# Substitutions in an antibody Fv against a PepSY-like protein

The target was the putative beta-lactamase-inhibitor-like PepSY-like domain-containing protein from Pricia antarctica.

Target sequence (residues unprefixed): MNARTMLKYGLASMLYKAVSWKQKLPCRAVIKSFNKKFPKAKYTSWQRMAGTVWEAAFLWQDKEHTALFDESGLWLETHTYMPLGNVPIAVRESFRNENTPEALVKVFQLKTPQGTYYEFQIYKGQDPLKMGYDAQGKRIENSIL

Starting Fv (heavy chain H:, light chain L:, each numbered sequentially): VH: QVQLVQSGAEVKKPGSSVKVSCKASGGFSSMFTMSWVRQAPGQGLEWMGWIIQENGKTNYAQKFQGRVIITADESSNTAYMELNSLKSEDTAVYYCAKRGAVSRDLYLGLTQKRKEIWGQGTMVTVSS VL: DIVLTQTPLSLPVSLGDQASISCRSSQSLLDSDGNTRLHWYLQKPGQSPKLLIYKVSNRASGVPDRFSGSGSGTDFTLKISRVEAEDLGVYFCSQDLYDSPNTFGAGTKLELK

Computed backbone of the complex, before any changes:
Amino acid sequence: MNARTMLKYGLASMLYKAVSWKQKLPCRAVIKSFNKKFPKAKYTSWQRMAGTVWEAAFLWQDKEHTALFDESGLWLETHTYMPLGNVPIAVRESFRNENTPEALVKVFQLKTPQGTYYEFQIYKGQDPLKMGYDAQGKRIENSIL
Amino acid sequence: QVQLVQSGAEVKKPGSSVKVSCKASGGFSSMFTMSWVRQAPGQGLEWMGWIIQENGKTNYAQKFQGRVIITADESSNTAYMELNSLKSEDTAVYYCAKRGAVSRDLYLGLTQKRKEIWGQGTMVTVSS
Amino acid sequence: DIVLTQTPLSLPVSLGDQASISCRSSQSLLDSDGNTRLHWYLQKPGQSPKLLIYKVSNRASGVPDRFSGSGSGTDFTLKISRVEAEDLGVYFCSQDLYDSPNTFGAGTKLELK
């Protein structure tokens, strides 16, 4: 279940959103690639991102995900919401060494062709910030993009 | 692309209240801070306060403390600024500004470059 | 509140001129995280303000490289190497130190002679 979205808006609200808002859909190549990578995904909704990237938001294996594809259907990355307790201890310790606990808003597991990473979303005053770590807790200083 | 669209111009009498809306379009990311800034005719910019959309935490300029209420409605992606007990010196254009307007980038999405988008402004005229 | 004092208040130029605008803060804008939180905005006639430079010297997305910012401590400068017609308007410096109310300078109007 897309825990944050479904708990916030409920399943009926998710279905209403998907049906009522006349979602633009990507081309068949993207949909085919998505269905191959995430078989039996539920409640999928699509959004065109900046540039030529498509984002799918969906429930798969009882977890909330988003996944990015280019226009040709190439999978780019998958973001999975993750309770802090499920984050590797090395990563949690690295975050704690750099930040106070109350700065944390949420954390996601990011799967990419280059590996698995963890993205922490925090606020420092009025600044929204994203902080990334690899699975061993090493800070990622620059955007890979 | 993200845009901020504000509610239309308003004419108000002294002692009344105004509530200006600011709707974000083009994305449903909840990670942003919305600020409110006003500009009296022929004058400079004056910061009123901000709200963290995700948790509702606010910070108000001392001058407006007790008269301003900044709120956000996540379900409609709309922020509001309410200014009470209006006076003629509250006549101004009121702007909303979104900090951290993050498009999800390819790979990781860890861009921390500051992005700031402003609404078109809402003229509020206070006259008797 | 932190006072930002801009000079000059009006800056007449010809197209192609170099322009320089100063902003002086009543106190240091260096935050505990090592960032100096001084920013520059341009408000073109009839438009909303637009971020040009953040944290002293970082150009915002889409800002041409003819704009540069410098300074430290309490003294800051915005430079335009070759003024173009689209650069005309009012320039504001701004600060947003984490524990202080945000403030703006009074503005500098860049206008044709």

Every structure and binding effect below was computed, and none was measured.

## H:Y107F/H:G109R

A note on H:Y107F/H:G109R: predicted binding stayed put, so the parent sequence was retained. In CDR-H3, H:F107 kept the backbone hydrogen bond to E77, which needs no hydroxyl, and packed against target L110, Y117 and E119. H:R109 only grazed S143 and L145. The pose shifted and H:R104 lost its salt bridge to E55, so gains and losses may have cancelled.

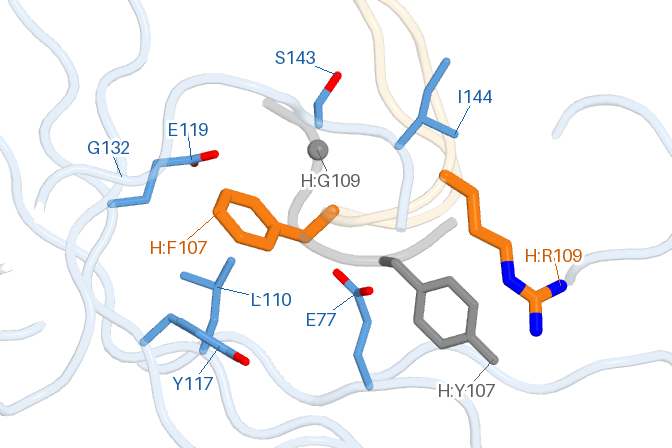
H:Y107F/H:G109R near E77, Y117 and E119, with old side chains gray, new ones orange and target residues blue. These views use one predicted model apiece and draw its polar contacts as dashes; the text goes by what most predictions agree on, which may be fewer bonds.

## H:L108M

Here H:L108M was examined, and modelled binding was unaffected. The CDR-H3 leucine had packed against Y117 and I140, with a backbone hydrogen bond to E77. Methionine lay against I144 in a shifted pose, apparently trading one hydrophobic contact for another. Leucine stayed.

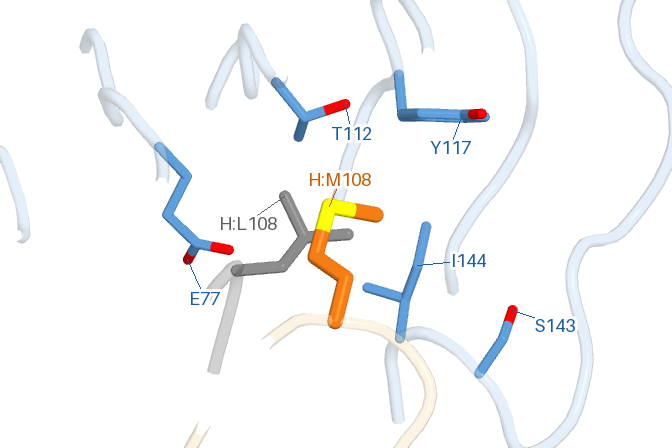
H:L108M near E77, Y117 and I144, with the old binder overlaid on the new pose.

## H:L110S

Predicted affinity after H:L110S stood level with that of the parent sequence, which was kept. This CDR-H3 leucine had rested on E119, G132 and I140, whereas serine only brushed S143, I144 and L145 as the pose moved. The leucine's packing therefore seemed dispensable.

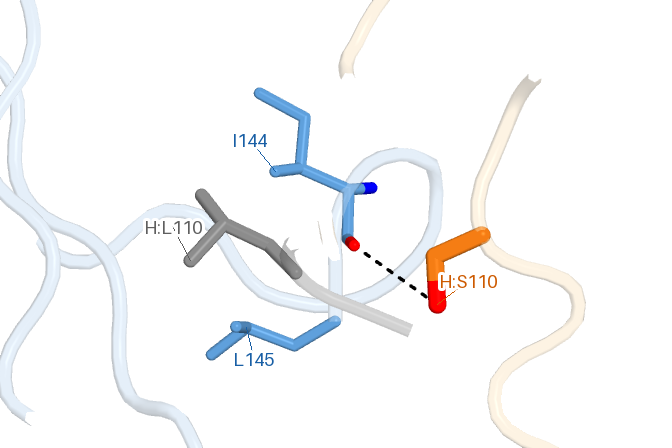
H:L110S beside I144 and L145, with the old binder overlaid on the new pose.

## H:W50Q/L:D96L

H:W50Q/L:D96L gave what was predicted to be a far poorer binder, and the variant was dropped. H:W50 in CDR-H2 had covered G125 and Q126, while L:D96 in CDR-L3 had sat near the like-charged D127. The variant could not be placed reliably, so its contacts offered no explanation.

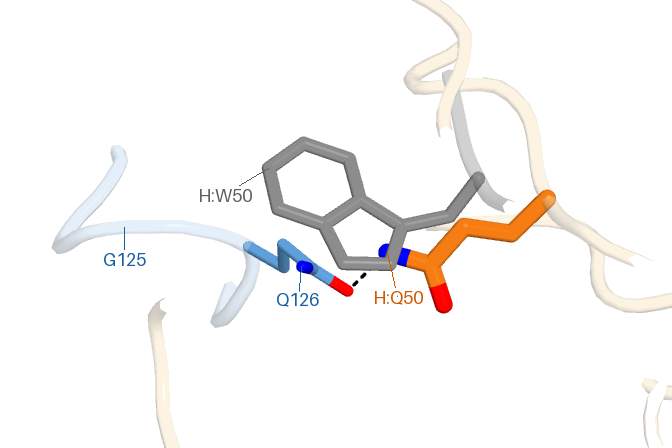
H:W50Q beside G125 and Q126.

## H:F32R/L:Y98S

Against the parent sequence, H:F32R/L:Y98S was predicted to bind much more weakly, and it was discarded. H:F32 in CDR-H1 had made a backbone hydrogen bond to Y123, and L:Y98 in CDR-L3 had leaned on K124. Removing two aromatic rings may have cost packing or loop support, but no trustworthy pose emerged to show this.

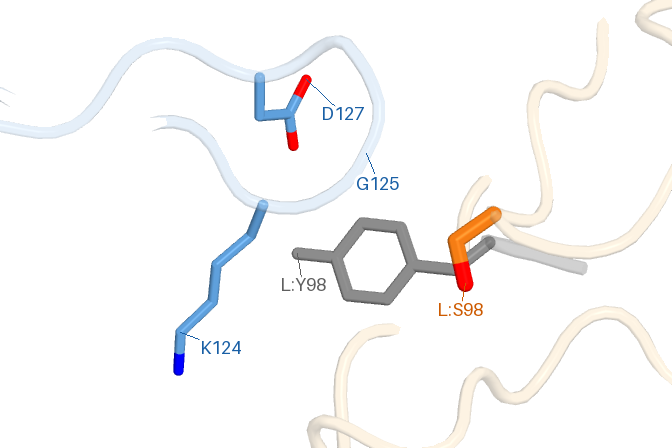
L:Y98S near K124, G125 and D127.

## H:L110K/H:T111W

With H:L110K/H:T111W in place, computed binding was stronger, and this became the parent sequence. In CDR-H3, H:T111 had hardly reached S143, whereas tryptophan packed against N142 and hydrogen-bonded to it. H:K110 gave up the leucine's packing and just skimmed L145. In the shifted pose, H:A101 met P128 and H:R104 lost its bonds to E55 and H79. The indole's larger surface plausibly helped, though the two substitutions were not separated.

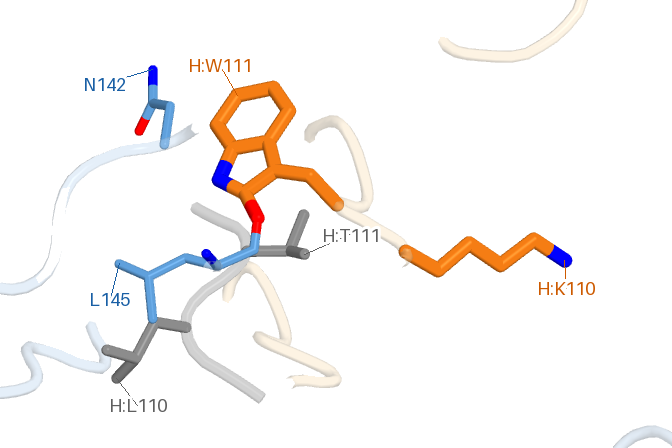
H:L110K/H:T111W near N142 and L145, with the old binder overlaid on the new pose.

## L:D33E

A note on L:D33E: expected binding held steady, and aspartate was kept. Both acids formed a salt bridge from CDR-L1 to K124, suggesting that the flexible lysine accommodated either length.

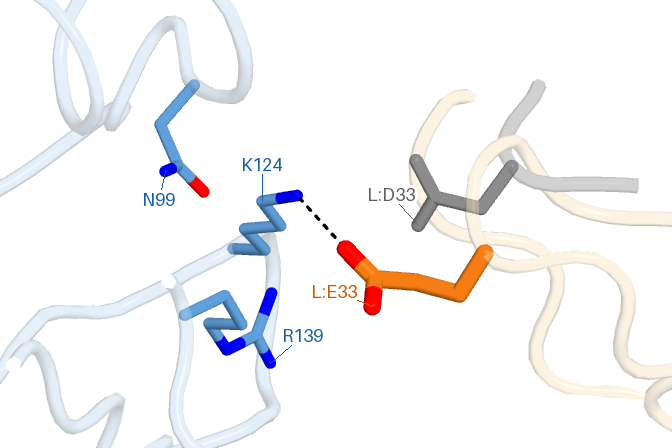
L:D33E with N99, K124 and R139.

## H:W50L/H:W111T/L:D96S

Here H:W50L/H:W111T/L:D96S was examined, and it diminished predicted binding. H:L50 held Q126 but lost G125, and H:T111 lost the hydrogen bond and packing at N142. L:S96 removed the like charge near D127, but any relief apparently fell short of the losses in the shifted pose. No single substitution could be blamed, and none was kept.

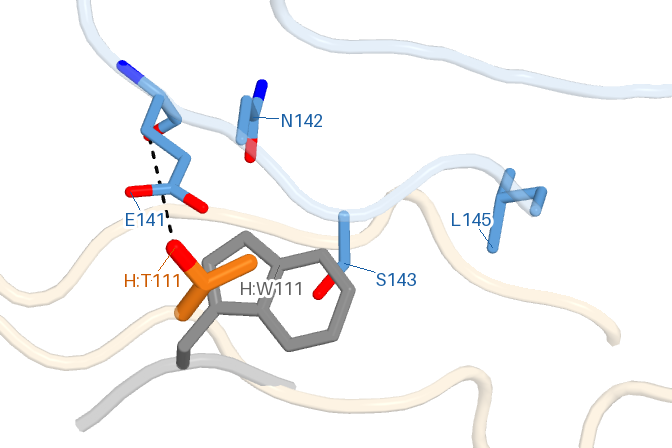
H:W111T near E141, N142 and S143.

## H:V102Q/H:L106P/H:Q112G

Modelled affinity after H:V102Q/H:L106P/H:Q112G stood above that of the parent sequence, and all three CDR-H3 substitutions were carried forward. Valine had only brushed P128 and K130, while H:Q102 packed against K130 and hydrogen-bonded with K130 and S143. H:P106 settled against L68, L76 and E77, where leucine had touched L145. Neither H:Q112 nor H:G112 made a steady contact.

As the pose moved, H:R104 gained a salt bridge to E77, and H:W111 reached target L110 and hydrogen-bonded to E119. Rigid proline and permissive glycine may have reshaped the loop to suit these strands.

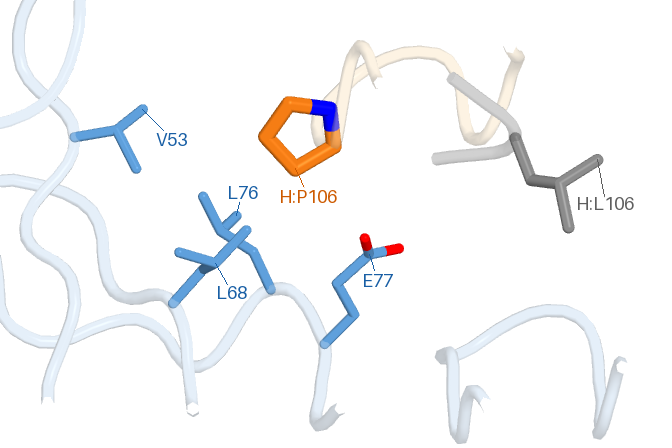
H:L106P near L68, L76 and E77, with the old binder overlaid on the new pose.

## H:W50M/H:R99V/H:R104Y

H:W50M/H:R99V/H:R104Y made for a far poorer predicted binder and was not adopted. In CDR-H3, H:V99 touched P128 but lost the salt bridge to D127, and H:Y104 lay against R139 instead of pairing with E77. H:M50 kept only Q126, and the pose shifted. Losing two charge pairs was a plausible cause, although neither was tested alone.

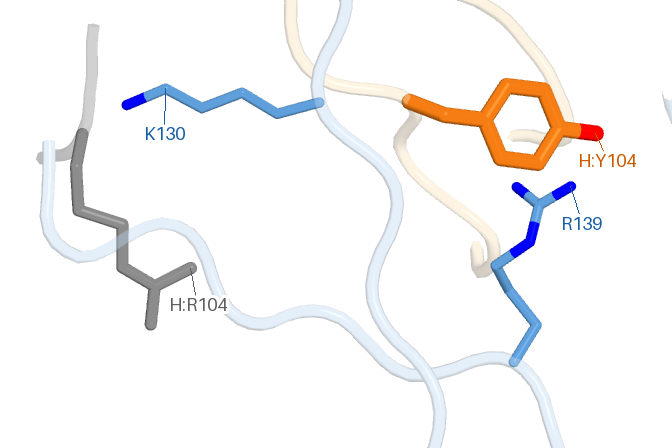
H:R104Y near K130 and R139, with the old binder overlaid on the new pose.

## H:R114M

Against the parent sequence, H:R114M was predicted to give a better binder, and it was kept. The CDR-H3 arginine had formed a salt bridge with D127 and touched L129. Methionine packed against D127 and P128, while H:R99 gained a hydrogen bond to Q126 and H:Q102 lost contacts with K130. With H:R99 and L:R37 also available to D127, nonpolar packing may have been worth more than another positive charge.

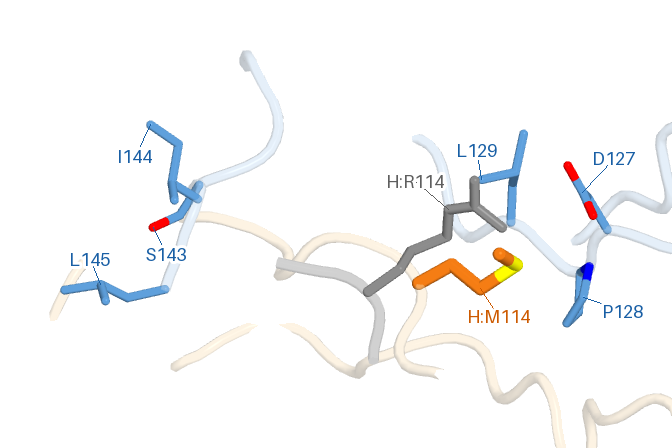
H:R114M beside D127, P128 and L129.

## H:I52T/H:S103G

With H:I52T/H:S103G in place, modelled binding was stronger, making this the parent sequence. H:T52 in CDR-H2 packed against Y123 as isoleucine had. H:G103 in CDR-H3 gave up serine's hydrogen bond to K130, but H:S30 gained one to that lysine, and H:E54 gained a backbone hydrogen bond to Y123. The substituted residues' own contacts did not explain the gain, which may have come from their neighbours settling.

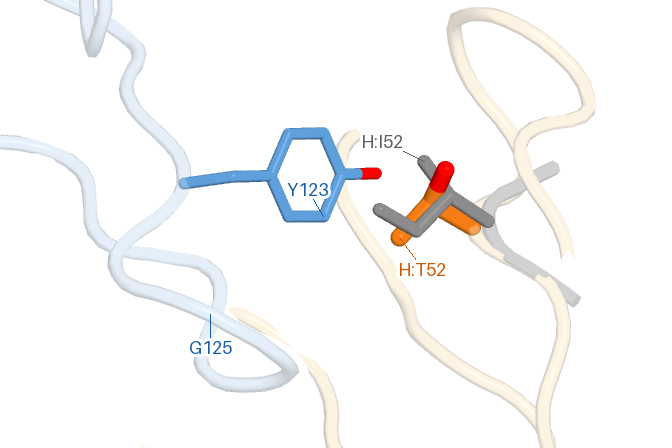
H:I52T beside Y123 and G125.

## H:W50V/H:T52A/H:R99K

A note on H:W50V/H:T52A/H:R99K: computed binding stayed about the same, and the parent sequence stood. H:V50 retained Q126 but not G125, and H:A52 still met Y123. H:K99 lost arginine's contacts with Q126 yet preserved the D127 salt bridge and P128 packing. Smaller CDR-H2 side chains thus seemed tolerable in this combination.

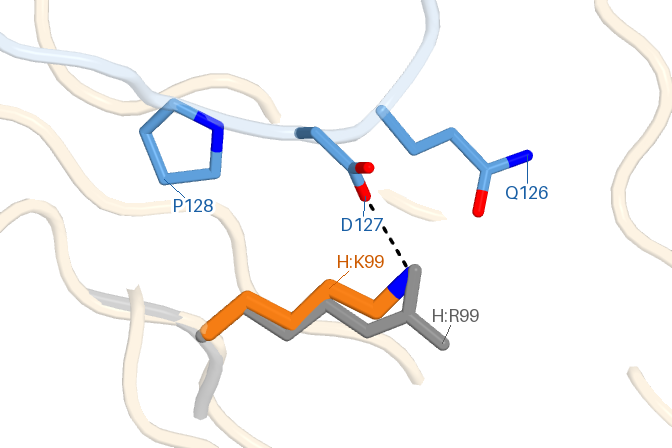
H:R99K with Q126, D127 and P128.

## H:P106L

Here the reversion H:P106L was examined, and predicted binding was greatly diminished. Proline had packed against L76, whereas leucine only grazed M49, L68 and E77. The pose shifted, H:S30 and H:M31 lost K130, and H:R99 lost its hydrogen bond to Q126. Such distant losses suggested that proline's constrained backbone helped position the wider interface. Proline stayed.

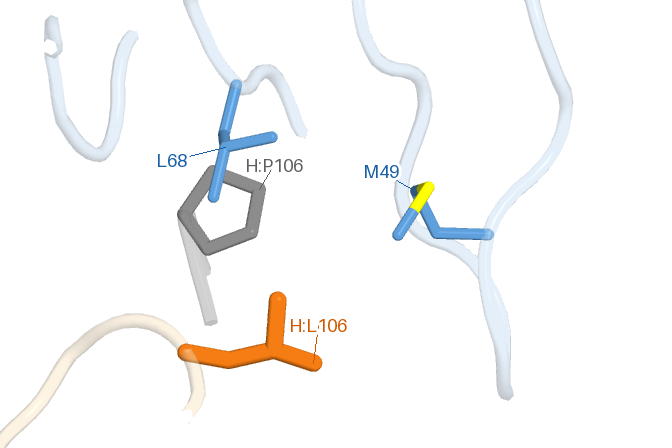
H:P106L near M49 and L68, with the old binder overlaid on the new pose.

## H:A101F/H:W111Y

Expected affinity after H:A101F/H:W111Y stood far below that of the parent sequence, so both were dropped. H:F101 kept alanine's contacts with P128, L129 and K130 and added Q121. H:W111 had nestled among target L110, Y117, E119, K130, G132, I140 and N142, hydrogen-bonding to E119 and pairing its backbone with S143 and I144. Tyrosine retained only K130. The smaller ring probably filled that site poorly, though phenylalanine's bulk could also have displaced the loop.

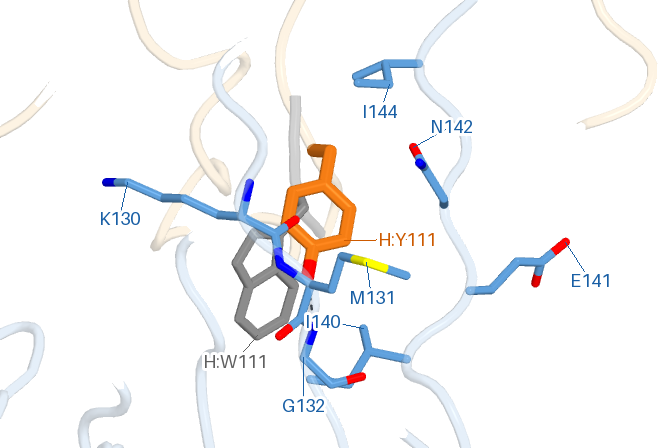
H:W111Y near K130, G132, I140 and N142.

## The best design and what the target favored

The best design carried H:I52T/H:V102Q/H:S103G/H:L106P/H:L110K/H:T111W/H:Q112G/H:R114M. It was predicted to bind far better than the start, with a confidently modelled interface.

Final sequence: VH: QVQLVQSGAEVKKPGSSVKVSCKASGGFSSMFTMSWVRQAPGQGLEWMGWITQENGKTNYAQKFQGRVIITADESSNTAYMELNSLKSEDTAVYYCAKRGAQGRDPYLGKWGKMKEIWGQGTMVTVSS VL: DIVLTQTPLSLPVSLGDQASISCRSSQSLLDSDGNTRLHWYLQKPGQSPKLLIYKVSNRASGVPDRFSGSGSGTDFTLKISRVEAEDLGVYFCSQDLYDSPNTFGAGTKLELK

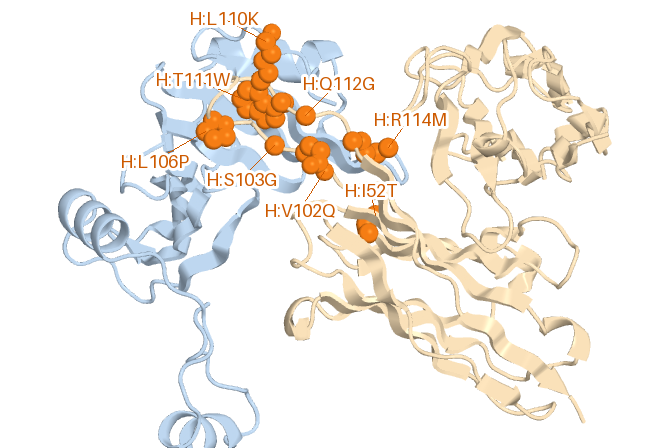
The final complex, with the target pale blue, the binder pale orange and side chains differing from the start as orange spheres.

The predictions favored a binder that gripped the target from Y123 to K130. H:M31, H:W50, H:T52 and L:Y98 supplied packing there, with some latitude in size at H:50 and H:52. H:R99 and L:R37 paired with D127, and lysine appeared acceptable at H:99, while methionine was preferred to arginine at H:114.

Elsewhere in CDR-H3, they favored proline at H:106 against L76, tryptophan at H:111 among Y117, E119 and I140, and arginine at H:104 facing E77. Of these preferences, only H:P106 and H:M114 were isolated by single substitutions.

The predictions argued against returning H:106 to leucine and, from combined variants, against shrinking H:W111, adding bulk at H:101, neutralizing both H:R99 and H:R104, or removing the rings of H:F32 and L:Y98 together. Neither variant that replaced L:D96 improved predicted binding, despite the like charge nearby.